Q: The target is a lipocalin-like domain-containing protein from Chitinophaga.

Target sequence: MRSLLTSLLLLMLFCSCEKNDVEPAPAIDVTGAWQLSQQLSMPDTVWQNIASGDSAYYVFGSNGQFVFDAKSYHLTGTYKVIPSGDKVKLIVTGKDSVSQYLQVEKLNDTSIRIDDWLIGVNRQQTSRKFILIYK

Starting minibinder sequence: SLEEVMYGVPNMNTKEKLETIEKYSKIMIDALKALGVKDAQVDALIKELEDLLKDVQKAIANGYKISEDDLDVAVAQFQQSIQPYMYFMKKFNQ

Modelled complex:
Amino acid sequence: MRSLLTSLLLLMLFCSCEKNDVEPAPAIDVTGAWQLSQQLSMPDTVWQNIASGDSAYYVFGSNGQFVFDAKSYHLTGTYKVIPSGDKVKLIVTGKDSVSQYLQVEKLNDTSIRIDDWLIGVNRQQTSRKFILIYK
Amino acid sequence: SLEEVMYGVPNMNTKEKLETIEKYSKIMIDALKALGVKDAQVDALIKELEDLLKDVQKAIANGYKISEDDLDVAVAQFQQSIQPYMYFMKKFNQ
Repeated sequence: MRSLLTSLLLLMLFCSCEKNDVEPAPAIDVTGAWQLSQQLSMPDTVWQNIASGDSAYYVFGSNGQFVFDAKSYHLTGTYKVIPSGDKVKLIVTGKDSVSQYLQVEKLNDTSIRIDDWLIGVNRQQTSRKFILIYK
Repeated sequence: SLEEVMYGVPNMNTKEKLETIEKYSKIMIDALKALGVKDAQVDALIKELEDLLKDVQKAIANGYKISEDDLDVAVAQFQQSIQPYMYFMKKFNQ
């Protein structure tokens, strides 16, 4: 007849631990290889398709490394994922210790939108749609 | 120079980072507005810098209390703004 007291004590311990130990998972898992499919640069209002020969790629490794590869530009470095509600913030840092801020939004199971001031020759705020190639 | 500030910011402490970003974001916003141009990308950069400034000012008003992640975002937002800023100043400054 003493099991109720033991059960109450265990419940109090579990409730306390659960609240203190839970960190939210990022809403979006960005790991994998992603191919640029469309872009939108202000003031444009219509998404432009990108031919595969002109496309660009992000690879986000599970080891915290990233690659950005485009026709005339290649960058490698590290990245940090910061959960932000339904979105994810990425800080990508090149070898020169200069960081770029990316905002990532899930469009569906196989595609994401990245908003950035793209590294390289672009000096434009641009939204880009990427399609998952593999994880 | 602004480039020297950009490379130095990651090595600063929290208070120095916030005060530096506040100071130079204000300077960049004022300079971009002074161009007097009608350009969607210039307007987008001004808006981004104004949003960054508000976040930094909120952290300063909150006794310089800011999470490491939020501070890292602010530094990255500041650093990424420098290249477009210098480009627009060169392109449009007469």

A: Every structure and binding effect here is computed, not measured.

Q: With the substitution Q41D, would the binder hold the target more firmly?

A: No, far less firmly, by prediction. In helix 3, the binder's Q41 hydrogen-bonds to the backbone of target M42 and Q125. With aspartate, no reliable pose emerges, perhaps because it adds a charge and cannot donate hydrogen bonds. The starting design remains the baseline.

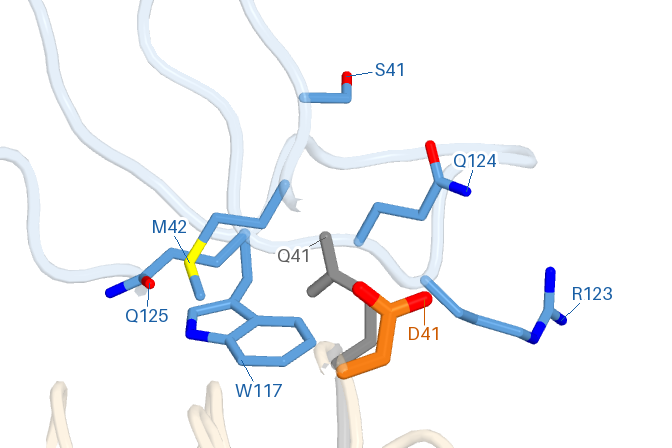
Q41D overlaid on the earlier pose, with the old side chain gray, the new one orange, and target residues including M42, Q124 and Q125 blue. Only one of the repeated predictions is pictured each time, with dashes for its possible hydrogen bonds; a bond that most other predictions lack is treated as absent in the text.

Q: Could Q77W boost affinity?

A: No, predicted binding stays about level. Either side chain at this helix 4 position rests against target Y101, while binder A76 loses its contact with that ring. The baseline stands.

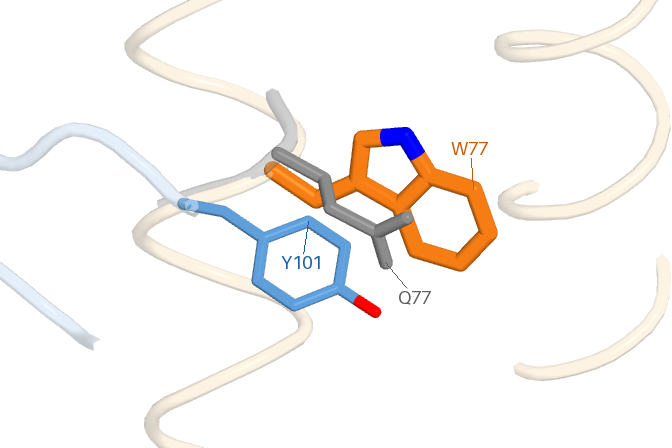
Q77W beside target Y101.

Q: Does A76Y make this a weaker binder?

A: Yes, it is predicted to be far weaker. The binder's A76 nestles against target I91, S99, Q100 and Y101. Tyrosine probably cannot fit there, and the variant has no convincing placement.

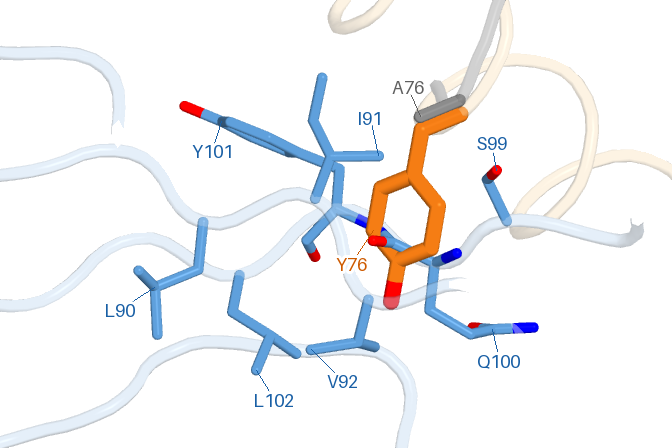
A76Y overlaid on the earlier pose, near target I91, S99, Q100 and Y101.

Q: Would A76L give a firmer hold?

A: No, a far looser one is expected, again without a dependable pose. Since leucine and tyrosine both fail, position 76 seems to need a small side chain.

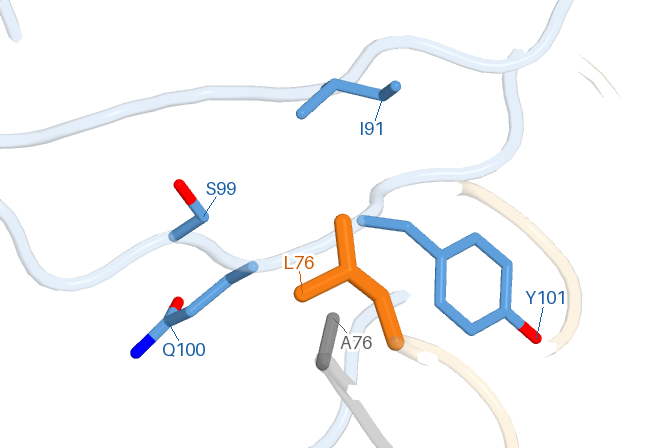
A76L with target I91, S99, Q100 and Y101.

Q: Could L45F with Q79Y boost binding?

A: No, the pair sharply reduces predicted binding. In the baseline, binder L45 touches target W117, while binder Q79 lies against target V98 and hydrogen-bonds to the S99 backbone. The variant's pose is uncertain, and either new ring could be crowding the interface.

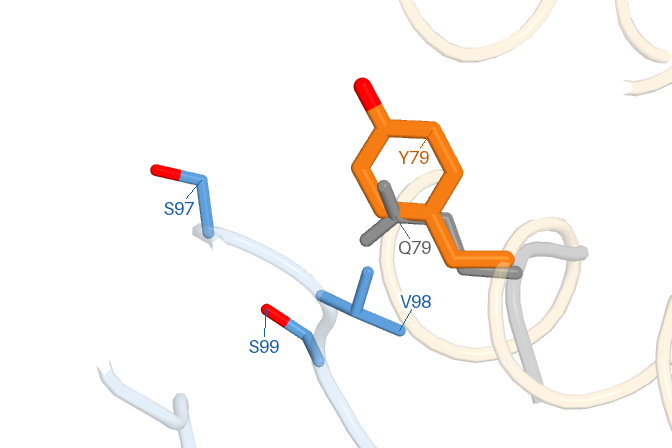
Q79Y overlaid on the earlier pose, beside target S97, V98 and S99.

Q: Is the binder weaker with Q79Y and P84Q?

A: Yes, far weaker as modelled, with no trustworthy pose. This pair replaces binder P84, which sits against target W117, along with Q79. Suspicion falls on Q79Y, which the previous variant shares, but it is not tested alone.

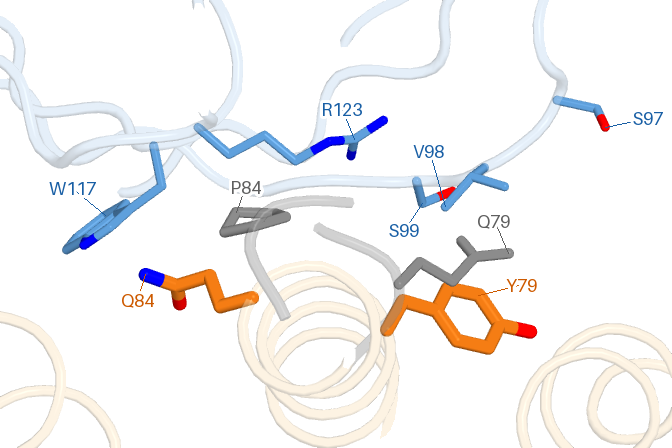
Q79Y and P84Q with target S97, V98, S99, W117 and R123.

Q: Would M6L with Q77K hold the target more firmly?

A: Yes, far more firmly, by prediction, and this becomes the baseline. In helix 1, binder L6 settles against target V98, which methionine only grazes. Binder K77 keeps the contact with target Y101, and binder Q79 gains a hydrogen bond to the backbone of target S97. Leucine may fit the nonpolar valine better, and lysine can pair well with an aromatic ring, but the credit cannot be divided.

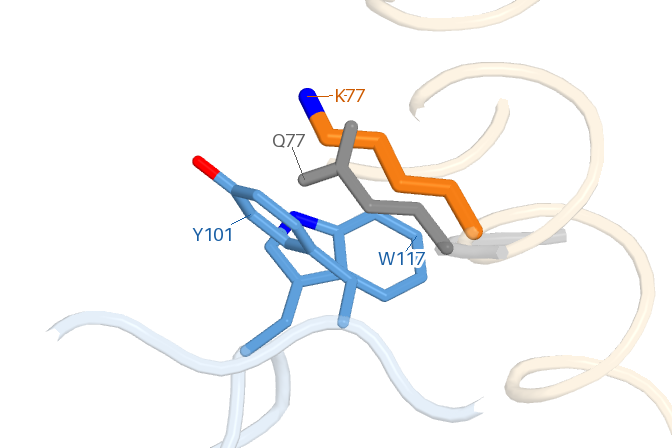
Q77K with target Y101 and W117.

Q: Could E48N with D72N raise affinity?

A: No, computed binding drops steeply, leaving no clear pose. The binder's E48 hydrogen-bonds to and leans on target W117, and its D72 forms a salt bridge with target K80. Shortening the first or neutralizing either could be responsible.

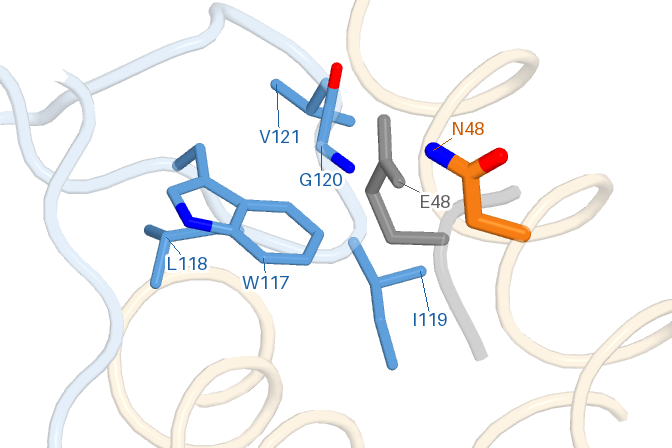
E48N near target W117 through V121.

Q: Do L45K and Q83S weaken the binder?

A: Yes, severely, according to the prediction, and its placement becomes unreliable. Neither original residue touches the target consistently in this baseline, so the contacts do not explain the loss. A charge at position 45 might disturb the binder's own packing.

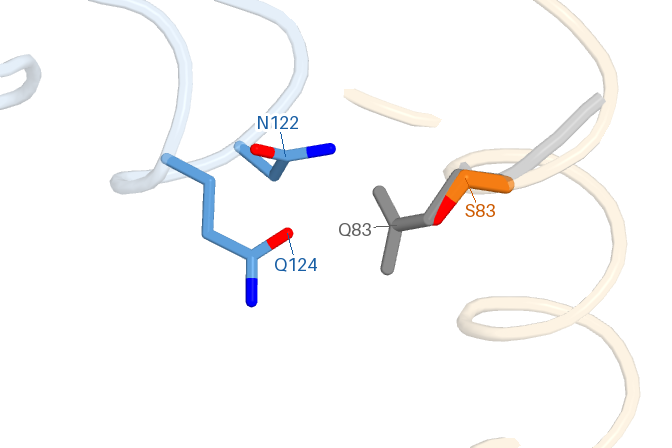
Q83S overlaid on the earlier pose, near target N122 and Q124.

Q: Would F88L tighten the hold?

A: No, the modelled hold is looser. Binder F88 touches target W117 in the starting design, but here neither it nor leucine makes a lasting contact, so the cause is unclear.

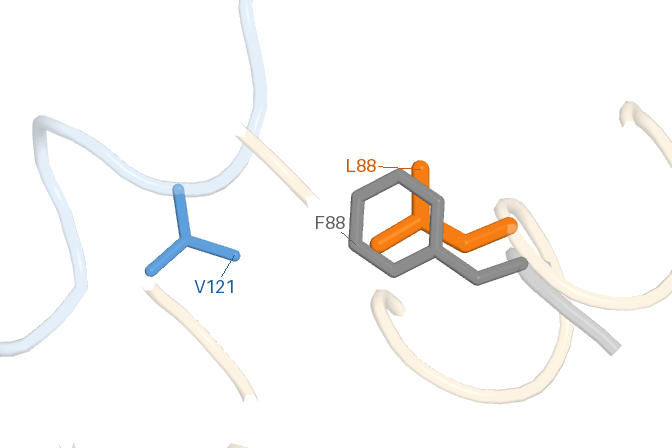
F88L with target V121.

Q: Could E48H with S81T boost binding?

A: No, binding is expected to stay about level. Binder H48 hydrogen-bonds to the backbone of target W117 and still rests on that residue, and both new side chains touch target L118. These added contacts bring no clear net gain, so the pair is not kept.

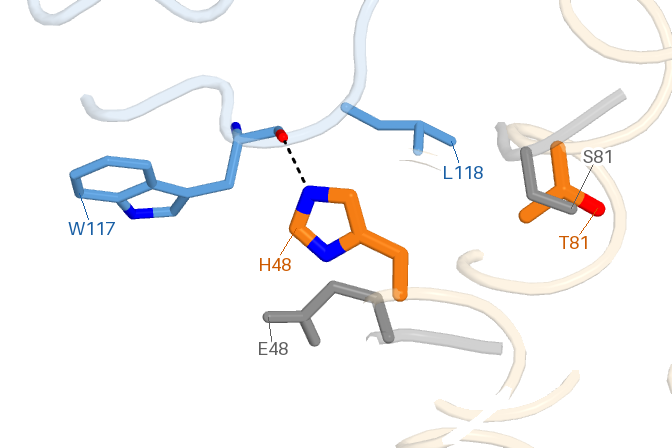
E48H and S81T with target W117 and L118.

Q: Does D72Y make a weaker binder?

A: Yes, a far weaker one in the prediction, with no settled pose. Tyrosine cannot form the salt bridge to target K80. The variant containing D72N also fares badly, suggesting that the charge matters, though bulk may contribute here.

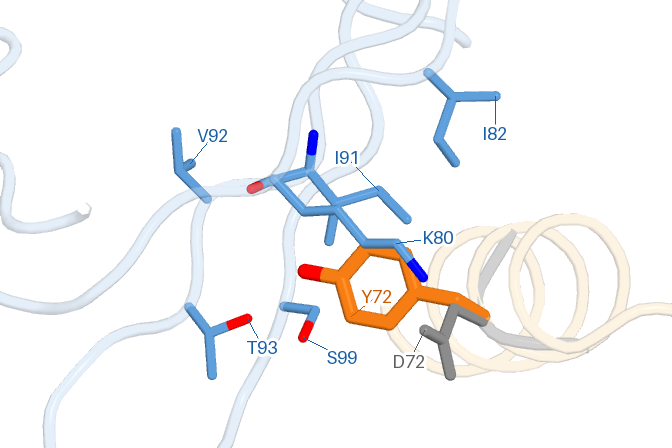
D72Y overlaid on the earlier pose, near target K80, I82 and I91.

Q: With P84I, would the binder hold on more firmly?

A: Yes, a firmer hold is predicted, and P84I joins the baseline. The proline only brushes target L118, whereas isoleucine lies against target W117 and R123. Binder Q41 also reaches W117, and binder Q80 and Q83 gain hydrogen bonds to target Q100, although binder A76 leaves target S99. Isoleucine plausibly supplies more nonpolar surface and lets helix 4 form more regularly.

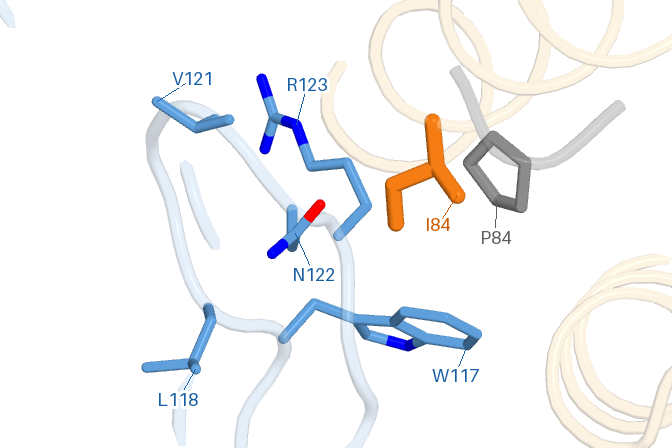
P84I with target W117, L118 and R123.

Q: Could Q41N boost affinity?

A: Yes, it improves predicted binding and is carried forward. Binder N41 keeps the hydrogen bonds to the backbone of target M42 and Q125, and both it and binder A40 now sit against M42. The shorter amide may draw that loop closer while still donating hydrogen bonds, which the similarly sized aspartate cannot do.

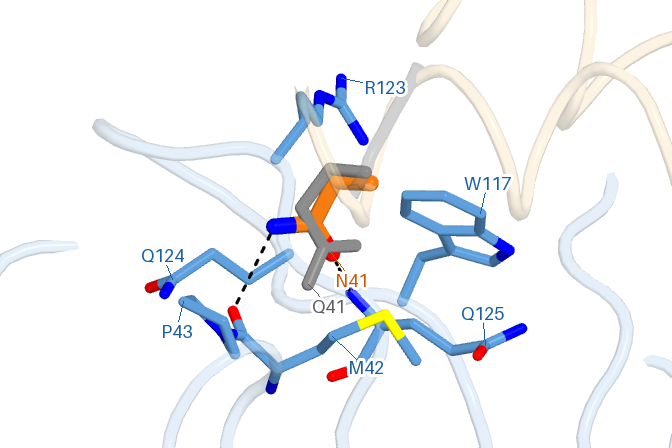
Q41N with target M42, W117, Q124 and Q125.

Q: Does going back to proline with I84P weaken this baseline?

A: Yes, computed binding is far weaker, so isoleucine stays. The pose shifts, and proline touches target I119 instead of W117 and R123. Binder A76 regains target S99, but binder A40 and N41 lose their hold on target M42. Position 84 thus appears to influence how helix 3 is seated too.

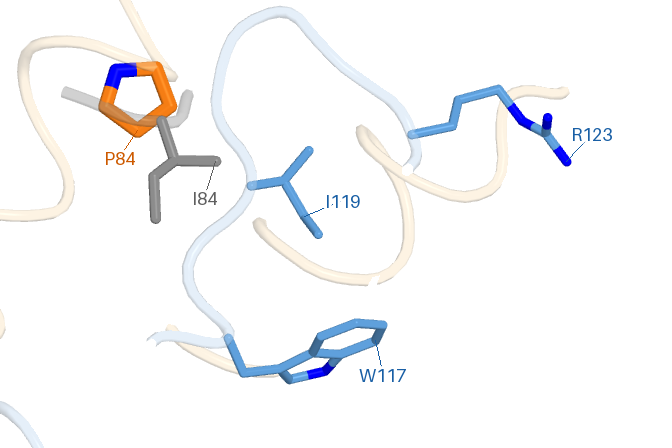
I84P with target W117, I119 and R123.

Q: Would E48Q with E68K give a firmer grip?

A: No, the predicted grip is about as firm as before, and the baseline stands. Binder Q48 keeps a hydrogen bond to target W117, but loses the packing there and the bond to target Q125. Binder K68 puts a positive charge near target K80, which the glutamate hardly reaches. Elsewhere, binder A44 and Q83 gain contacts with target Q125 and V98, respectively, while binder N41 leaves W117 and binder Q80 loses its hydrogen bond to target Q100. The changes may roughly cancel.

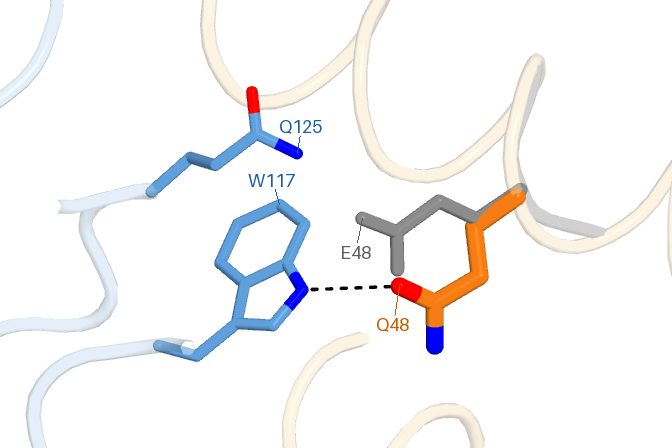
E48Q with target W117 and Q125.

Q: Could L35M boost binding?

A: No, modelled binding stays about level, and leucine is retained. Neither side chain at this helix 2 position engages the target steadily. Binder F88 loses contact with target W117, at no evident cost.

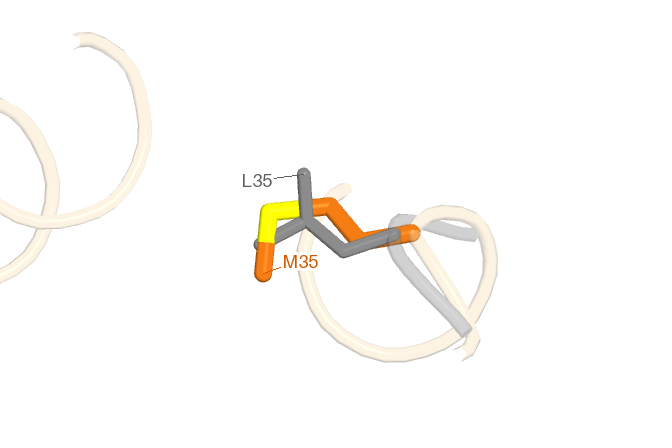
L35M, with no target residue close enough to draw.

Q: Which design is best overall?

A: The one carrying M6L, Q41N, Q77K and P84I. It is predicted to bind far better than the start, with a confidently modelled interface.

Its sequence: SLEEVLYGVPNMNTKEKLETIEKYSKIMIDALKALGVKDANVDALIKELEDLLKDVQKAIANGYKISEDDLDVAVAKFQQSIQIYMYFMKKFNQ

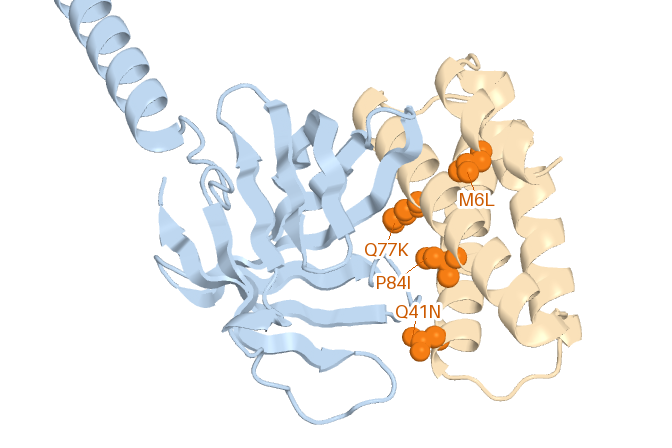
The final complex, with the target pale blue, the binder pale orange, and side chains that differ from the start as orange spheres.

Q: What does this target want from a binder?

A: The predictions favor an interface carried by helices 3 and 4, with help from helix 1. Along the target's strands, they favor acidic binder residues at 69 and 72 facing target K80, a small alanine at 76 against target I91, and glutamines at 79 and 80 bonding to the target backbone. Binder L6 and K77, against target V98 and Y101, are favored as a pair.

Around target W117 and the nearby loops, they favor a short amide at binder position 41, isoleucine at 84, and phenylalanine over leucine at 88. Position 48 tolerates histidine or glutamine in the pairs tried, each still hydrogen-bonding to W117.

They argue against aspartate at 41, bulk at 76, proline at 84 and giving up the acid at 72. Tyrosine at 79, asparagine at 48 and replacements for binder L45 also warrant caution, though that evidence comes only from paired substitutions.